# Substitutions in a nanobody against a GAF domain-containing protein

The target is a GAF domain-containing protein from Flavobacteriales.

Target sequence: MSILKSIEKNREKHKKLCDDIRKSKIYFDWVGIYWMNYSNQTLELGVFSGTPTEHVSIPFGKGVCGQVALTGETLEIGNVKEEENYIACSLETQSEIVVPIYKNGKLIGQLDIDSHSKNPFKPEDHIFLENICRSIAESI

Starting nanobody, numbered sequentially like the target: QVQLVESGGGLVQAGGSLRLSCAASGFTVSGAFSAWYRQAPGKEREWVAAIGRTDDKIKYADSVKGRFTISRDNAKNTVYLQMNSLKPEDTAVYYCYVLKRGRYWGQGTQVTVSA

Folding the sequences together gives this model.
Amino acid sequence: MSILKSIEKNREKHKKLCDDIRKSKIYFDWVGIYWMNYSNQTLELGVFSGTPTEHVSIPFGKGVCGQVALTGETLEIGNVKEEENYIACSLETQSEIVVPIYKNGKLIGQLDIDSHSKNPFKPEDHIFLENICRSIAESI
Amino acid sequence: QVQLVESGGGLVQAGGSLRLSCAASGFTVSGAFSAWYRQAPGKEREWVAAIGRTDDKIKYADSVKGRFTISRDNAKNTVYLQMNSLKPEDTAVYYCYVLKRGRYWGQGTQVTVSA
């Protein structure tokens, strides 16, 4: 089964997962999954929980998400006002963490968490979100 | 104290070549993700090329593949962008970006490609 078909089959499950993640911490204000589109060199928004965003397609290299598309490593920004390569967003967003999703050694997507608090993310959040990303990869 | 200084920009005719350098001081580029971005007048800054923590992790924007080459010389503490077969649409300010503990940008170097 192709990755695209598996993503489509799991949309409801992944949507519920985003909702559950958002509820798990008071400082998780927006949760979404972006999928890699290597043909266009963009990140394409899949399911999410929270206020709808205009950033439905993000070029590689752009913003926090676009940087993770290049590095393949988790990136946490405790204060988005310090980031020059920041995509214009809600005035309420103060911090962001993006965790890559790997399947069979290939970067296929990322889990994106926005917070209205500065520096809210704890070390245990990294472990929690990394485990979730492995579960997402296993489901597709 | 930590500084990235780009150099090697200038005016060149279409079809020509330039080599950009990004010299780091105050930290080492060895083991650091590095990239070149560019910003044309009236446009947003866009990614051009990236080299990972190891030299075998190299990526290019589709618009420059086959024409540009990113490299790193750890002994000179410098990241390079070799730009060949330049086109007028490559005209932009080019910025060096390095990610190692912190996120560092250079001040940019102008590249102008005349028809």

All structures here are computed models, and the binding outcomes drawn from them are predictions rather than measurements.

## Trial 1: Gly31→Ser

Gly31, in the binder's CDR1, makes no steady contact with the target. With serine there, the predicted effect is positive, and this variant becomes the current lead. Ser31 makes no steady contact either, and binder Trp47 stops packing on target Gln41, so the contacts do not explain the gain.

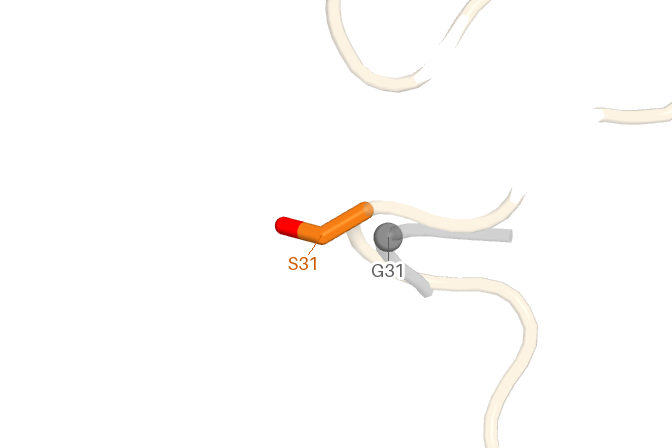
Gly31→Ser, with no target residue near enough to draw; close-ups show old side chains in gray, new ones in orange and target residues in blue. Throughout, dashed lines are the polar contacts of just the one model drawn; the text follows the consensus of the predictions, so the two can differ.

## Trial 2: Phe33→Trp and Ser34→Met

In CDR1, Phe33 packs against the target's helical Leu70 and Thr71, while Ser34 has no steady partner. The pair has a positive predicted effect, and both substitutions are carried forward.

Trp33 touches the same two residues and Met34 none, but the pose shifts. In the binder's CDR3, Leu99 now packs on target Gln67 and Leu70, Tyr97 moves its hydrogen bond from Gln67 to Glu83, and Arg103 loses its Ile77 packing and Glu83 salt bridge. This reseating may underlie the gain, though neither substitution can be credited yet.

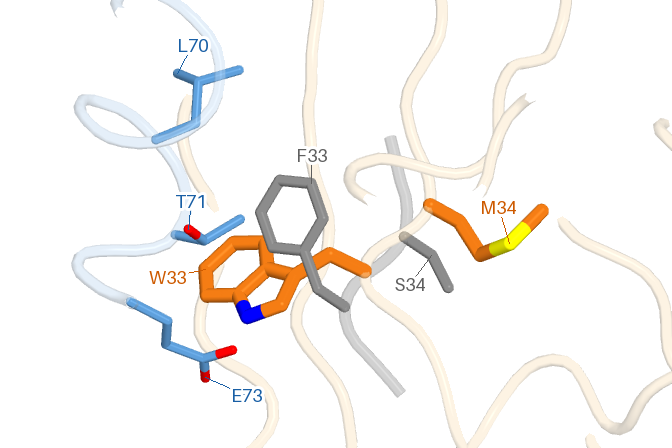
Phe33→Trp and Ser34→Met beside target Leu70, Thr71 and Glu73.

## Trial 3: Trp33→Phe

Trp33, which rests on target Leu70 and Thr71, returns to phenylalanine while Met34 stays. The predicted effect is strongly negative, so the current lead keeps tryptophan.

Phe33 touches the same residues, but the pose shifts again: binder Leu99 leaves target Gln67 and Leu70, and binder Tyr97 returns to Gln67. Met34 alone therefore does not sustain the previous gain. Position 33 seems to influence how CDR3 sits.

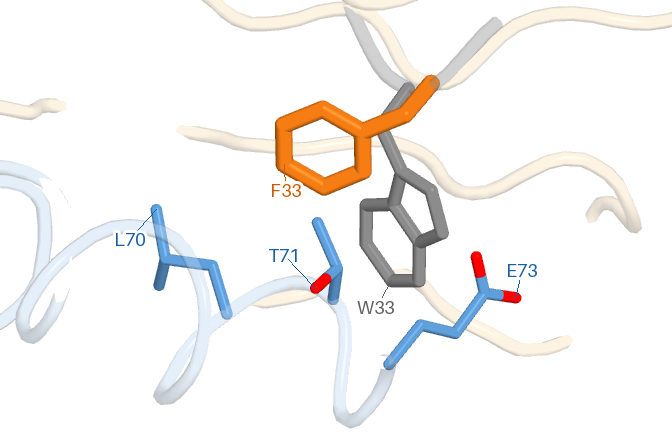
Trp33→Phe beside target Leu70, Thr71 and Glu73.

## Trial 4: Trp33→Asp

The same tryptophan, covering target Leu70 and Thr71, gives way to a small acidic residue. Here the predicted effect is positive, and Asp33 enters the current lead.

Asp33 packs only on Thr71 and lies near target Glu73, a like charge that would normally repel it. Binder Lys59 also stops packing on Leu70. These contacts do not account for the improvement, but they show that an aromatic ring is not required here.

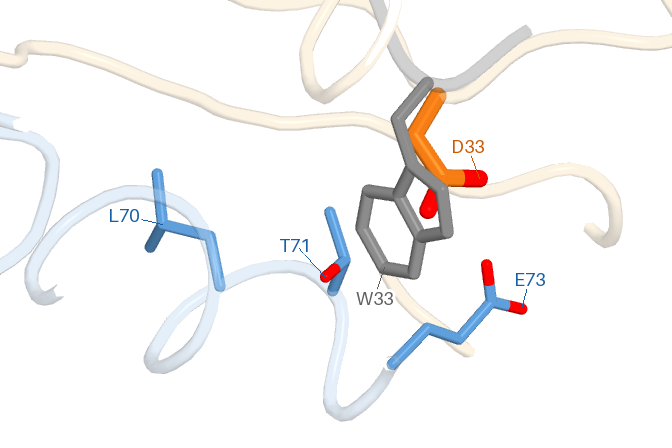
Trp33→Asp near target Leu70, Thr71 and Glu73.

## Trial 5: Lys100→Pro and Tyr104→Ala

Both positions are in CDR3. Lys100 packs on target Glu73 and Leu75, forms a salt bridge with Glu73, and hydrogen-bonds to the Thr74 backbone and, through its own backbone, to Gln67. Tyr104 packs on target Glu82 and Glu84. Together the substitutions have a negative predicted effect and are dropped.

Pro100, with neither a charge nor a backbone NH, only packs on Gln67 and Leu75. Ala104 merely grazes Glu84, and binder Arg103 loses its backbone hydrogen bond to that residue. Either substitution could be responsible.

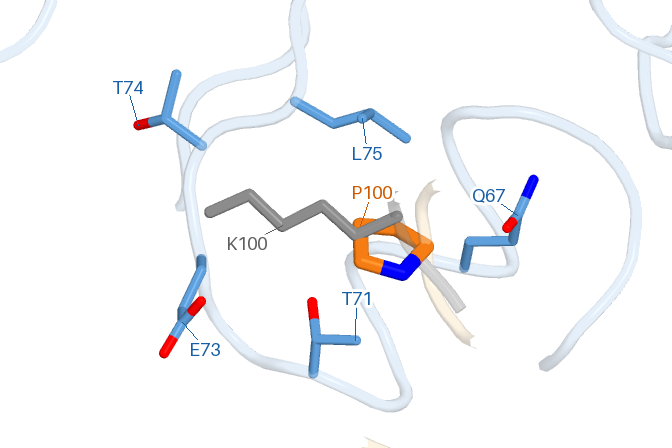
Lys100→Pro among target Gln67, Glu73, Thr74 and Leu75.

## Trial 6: Ala50→Pro

Ala50, in CDR2, only brushes target Leu70. For proline, the predicted effect is sharply negative, and alanine stays. The variant cannot be placed reliably on the target. With so little contact to lose, a plausible cause is that proline distorts the binder's own backbone.

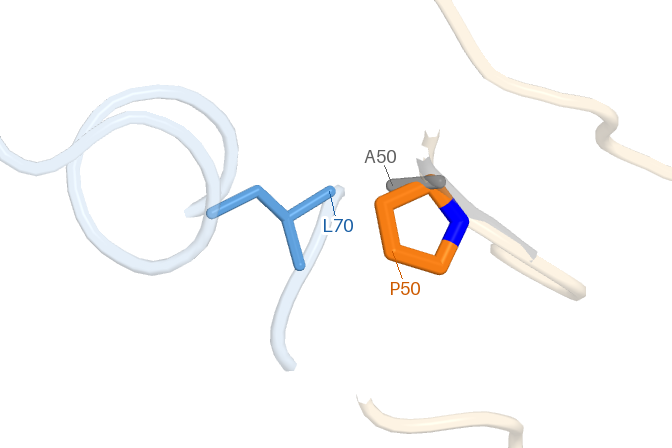
Ala50→Pro near target Leu70, with the variant overlaid on the current lead's pose.

## Trial 7: Leu99→Val

Leu99, in CDR3, lies against the target helix at Gln67, Leu70 and Thr71. Valine's predicted effect is strongly negative, and the current lead stands. No dependable binding position emerges. Valine is still hydrophobic, but it is shorter and branches closer to the backbone, so it may not fill the same space.

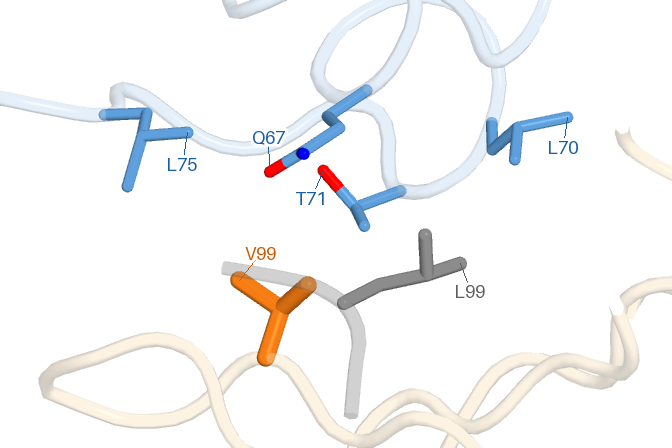
Leu99→Val facing target Gln67, Leu70, Thr71 and Leu75.

## Trial 8: Asp33→Asn and Arg103→Leu

Asp33 touches target Thr71 and sits near Glu73. Arg103, in CDR3, now packs on target Glu82, forms a salt bridge with Glu83 and makes a backbone-to-backbone hydrogen bond with Glu84. The predicted effect is negative by a wide margin, and neither substitution is kept.

Asn33 replaces the like-charge pairing with a hydrogen bond to Glu73, which looks favorable. Leu103, however, keeps only the Glu82 packing, and binder Tyr104 leaves Glu82 and Glu84. Losing hold of this acidic stretch is a likely cause, although the two substitutions are not separated.

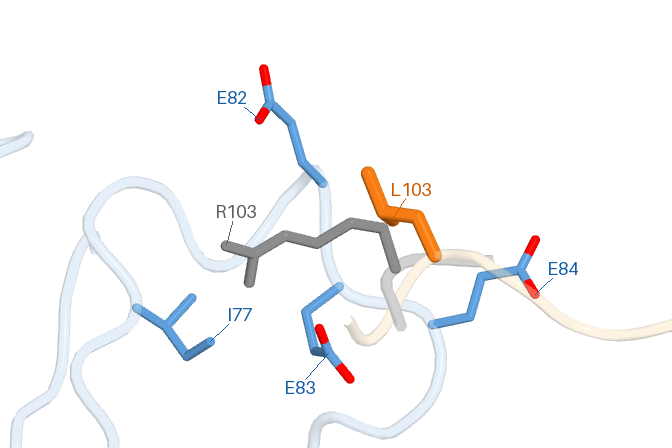
Arg103→Leu beside target Ile77, Glu82, Glu83 and Glu84.

## Trial 9: Asp33→Phe and Lys100→Ser

Asp33 rests on target Thr71, while Lys100 engages target Gln67 and the stretch from Glu73 to Leu75. This combination has a strongly negative predicted effect and is set aside.

Phe33 packs on Leu70 and Thr71, but Ser100 has no steady contact. As with Phe33 in trial 3, binder Tyr97 switches to target Gln67 and binder Leu99 loses it. Both substitutions may contribute, and a new salt bridge from binder Arg45 to target Glu84 does not compensate.

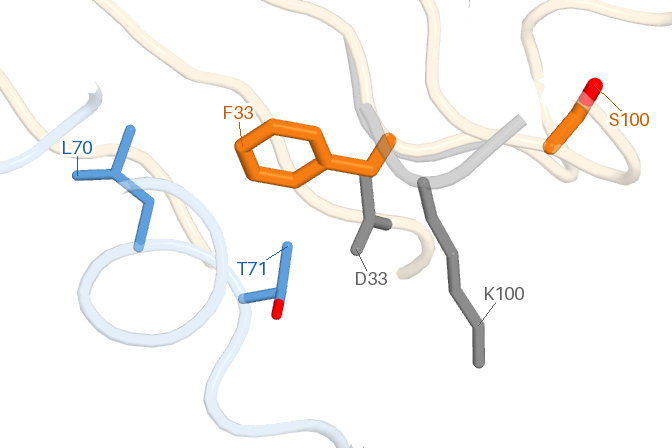
Asp33→Phe and Lys100→Ser with target Leu70 and Thr71, the current lead overlaid on the variant's pose.

## Trial 10: Lys100→Arg and Arg103→Lys

Lys100 and Arg103 form salt bridges with target Glu73 and Glu83, respectively, and here they trade identities. The predicted effect is heavily negative, leaving the current lead in place. The modelled complex is too uncertain to show contacts. Since both charges are preserved, reach or hydrogen-bond geometry probably matters at one or both positions.

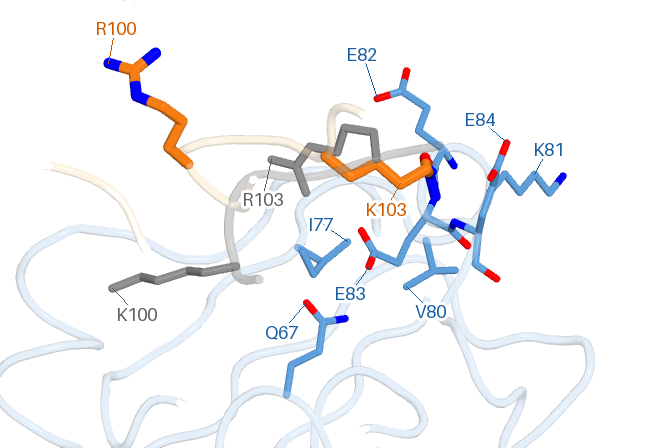
Lys100→Arg and Arg103→Lys with target residues including Gln67, Ile77, Glu82, Glu83 and Glu84.

## Trial 11: Val98→Pro

Val98, in CDR3, makes only glancing contact with target Gln67. The predicted effect is roughly neutral, and the current lead retains valine. Pro98 has no steady target contact, binder Tyr104 slips off target Glu82, and binder Asp33 is no longer close to target Glu73. This side chain appears to contribute little to the interface.

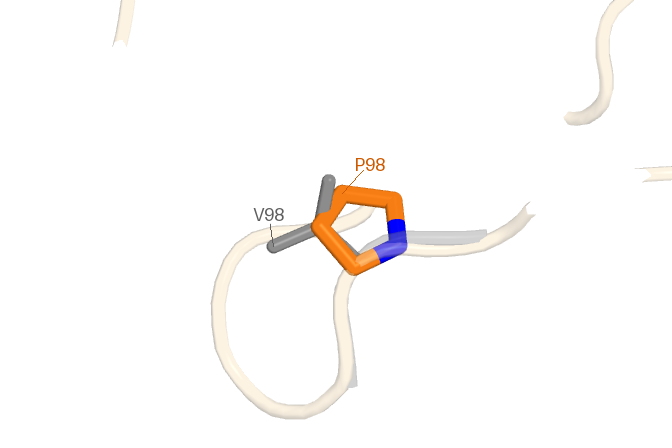
Val98→Pro, with no target residue near enough to draw.

## Trial 12: Leu99→Asn

Leu99, packed on target Gln67, Leu70 and Thr71, is exchanged for a polar residue of similar size. The result is a large negative predicted effect, so leucine remains. The binder finds no convincing placement. Taken with valine, this suggests that the site needs both leucine's shape and its nonpolar surface.

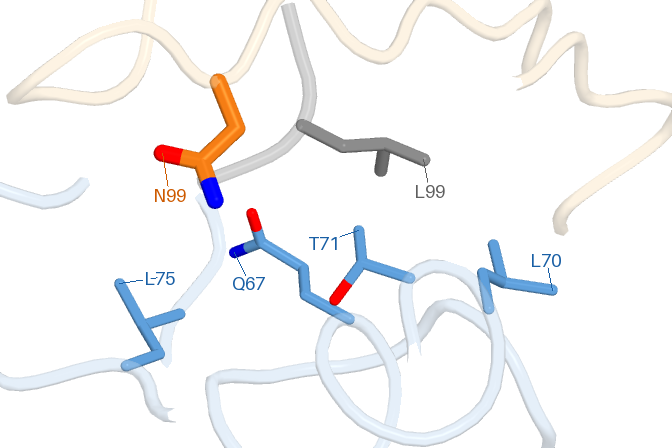
Leu99→Asn, overlaid on the current lead's pose, facing target Gln67, Leu70, Thr71 and Leu75.

## Trial 13: Arg53→Leu

Arg53, in CDR2, forms a salt bridge with Glu73 in a target loop. With leucine, the predicted effect is strongly negative, and arginine is retained. No trustworthy pose is obtained. Leucine cannot pair with a carboxylate, and removing the positive charge may also leave the repulsion between binder Asp33 and Glu73 less well offset.

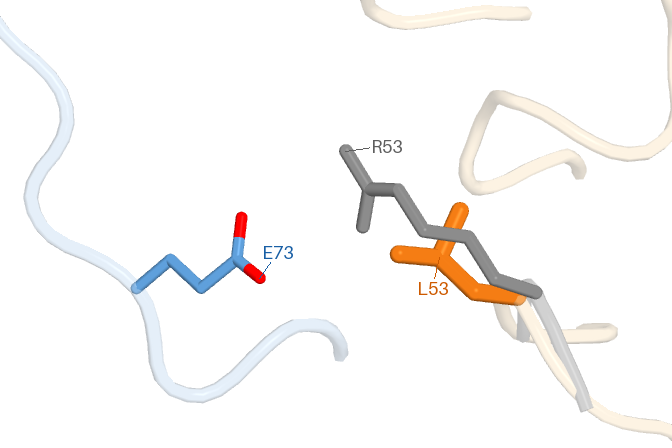
Arg53→Leu beside target Glu73, with the variant overlaid on the current lead's pose.

## Trial 14: Arg103→Glu

Arg103 contacts three consecutive target glutamates, Glu82, Glu83 and Glu84. Reversing its charge has a severely negative predicted effect, and the substitution is discarded. The binder's position becomes uncertain, probably because a salt bridge gives way to repulsion. This single substitution also supports the idea that losing arginine contributed in trials 8 and 10.

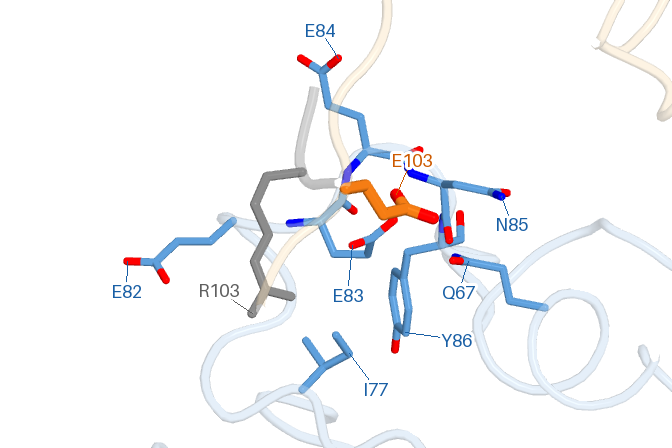
Arg103→Glu, overlaid on the current lead's pose, near target residues including Glu82, Glu83, Glu84 and Asn85.

## Trial 15: Tyr97→Val and Tyr104→Asn

In CDR3, Tyr97 hydrogen-bonds to target Glu83 and packs on Asn85, while Tyr104 lies on target Glu82 and Glu84. The predicted effect is negative, so both tyrosines stay.

Neither new residue makes steady contact, and binder Lys100 loses its salt bridge to target Glu73. Binder Arg45, Gly102 and Trp105 gain polar contacts with target Glu83 or Glu84, but these apparently cannot replace what is lost. The share of each tyrosine is unresolved.

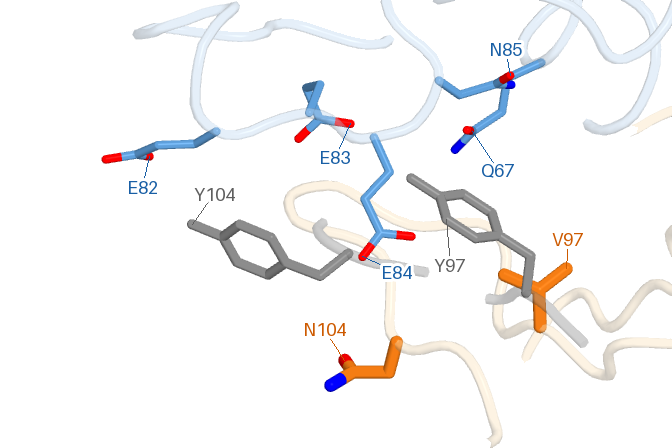
Tyr97→Val and Tyr104→Asn with target Gln67, Glu82, Glu83, Glu84 and Asn85.

## Trial 16: Asp33→Tyr

Asp33, on target Thr71 and near Glu73, is replaced by an uncharged aromatic residue. Tyrosine brings a strongly negative predicted effect and is not adopted. Its complex is too uncertain to interpret. Size alone is no explanation, since both the larger tryptophan and the smaller aspartate fare better than phenylalanine or tyrosine.

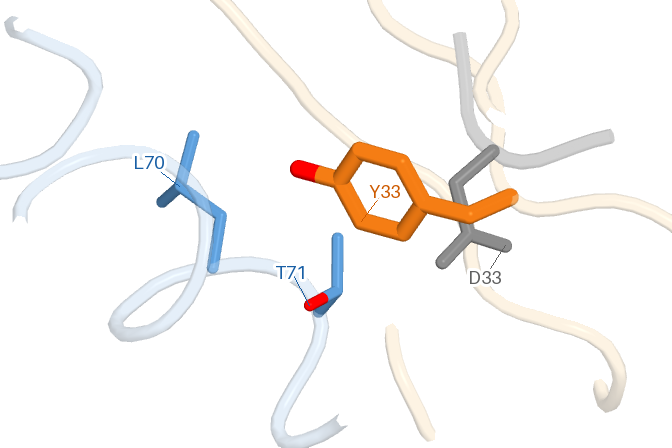
Asp33→Tyr beside target Leu70 and Thr71.

## Trial 17: Lys59→Leu

Lys59, in CDR2, hydrogen-bonds to the backbone of target Leu70. The predicted effect of leucine is deeply negative, and lysine stays. The variant has no reliable docking position. Although Leu70 is hydrophobic, the important partner here seems to be its backbone carbonyl, to which a leucine side chain cannot donate a hydrogen bond.

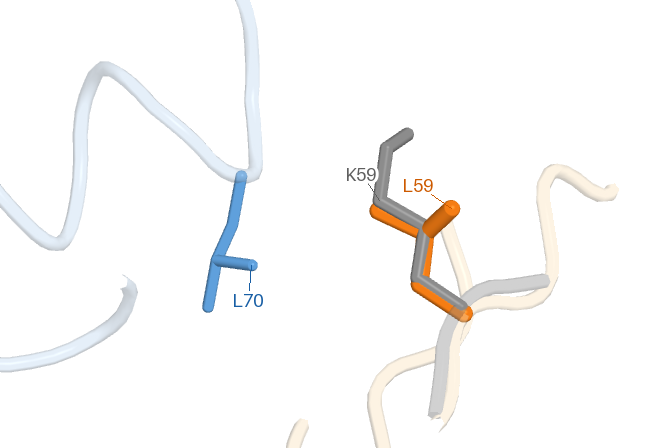
Lys59→Leu beside target Leu70, with the variant overlaid on the current lead's pose.

## The resulting design

The best design overall comes from trial 4 and carries Gly31→Ser, Phe33→Asp and Ser34→Met. It is predicted to bind far better than the starting nanobody, with a confidently modelled interface.

Final sequence: QVQLVESGGGLVQAGGSLRLSCAASGFTVSSADMAWYRQAPGKEREWVAAIGRTDDKIKYADSVKGRFTISRDNAKNTVYLQMNSLKPEDTAVYYCYVLKRGRYWGQGTQVTVSA

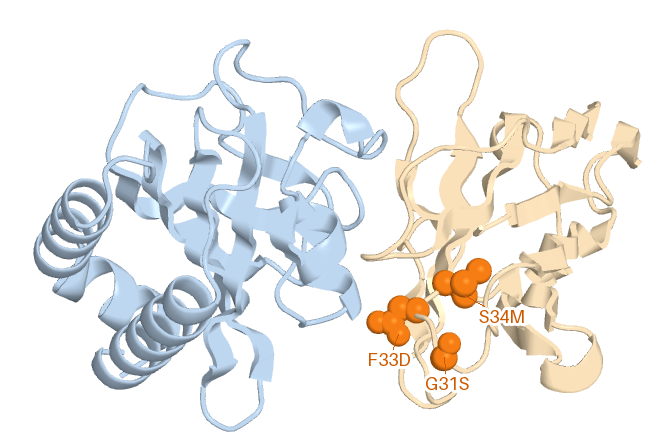
The whole final complex, with the target in pale blue, the binder in pale orange and the side chains that differ from the start as orange spheres.

## What this target wants from a binder

The predictions favor a well-fitted hydrophobic contact flanked by basic residues. Binder Leu99 suits the target helix at Gln67, Leu70 and Thr71, while Lys59 supplies a hydrogen bond to the Leu70 backbone. Target Glu73 is met by binder Arg53 and Lys100, and the stretch from Glu82 to Asn85 by binder Arg103, Tyr97 and Tyr104. The evidence for Lys100 and the two tyrosines comes only from paired substitutions.

At binder position 33, the models prefer aspartate, then tryptophan, for reasons the direct contacts leave unclear. Framework residues Tyr37, Glu44, Trp47, Tyr60, Asp62 and Trp105 also touch the target, but their preferences are untested.

The predictions argue against phenylalanine or tyrosine at binder position 33, proline at 50, a shorter or polar residue at 99, leucine at 53 or 59, an acid at 103, and swapping the lysine and arginine at 100 and 103.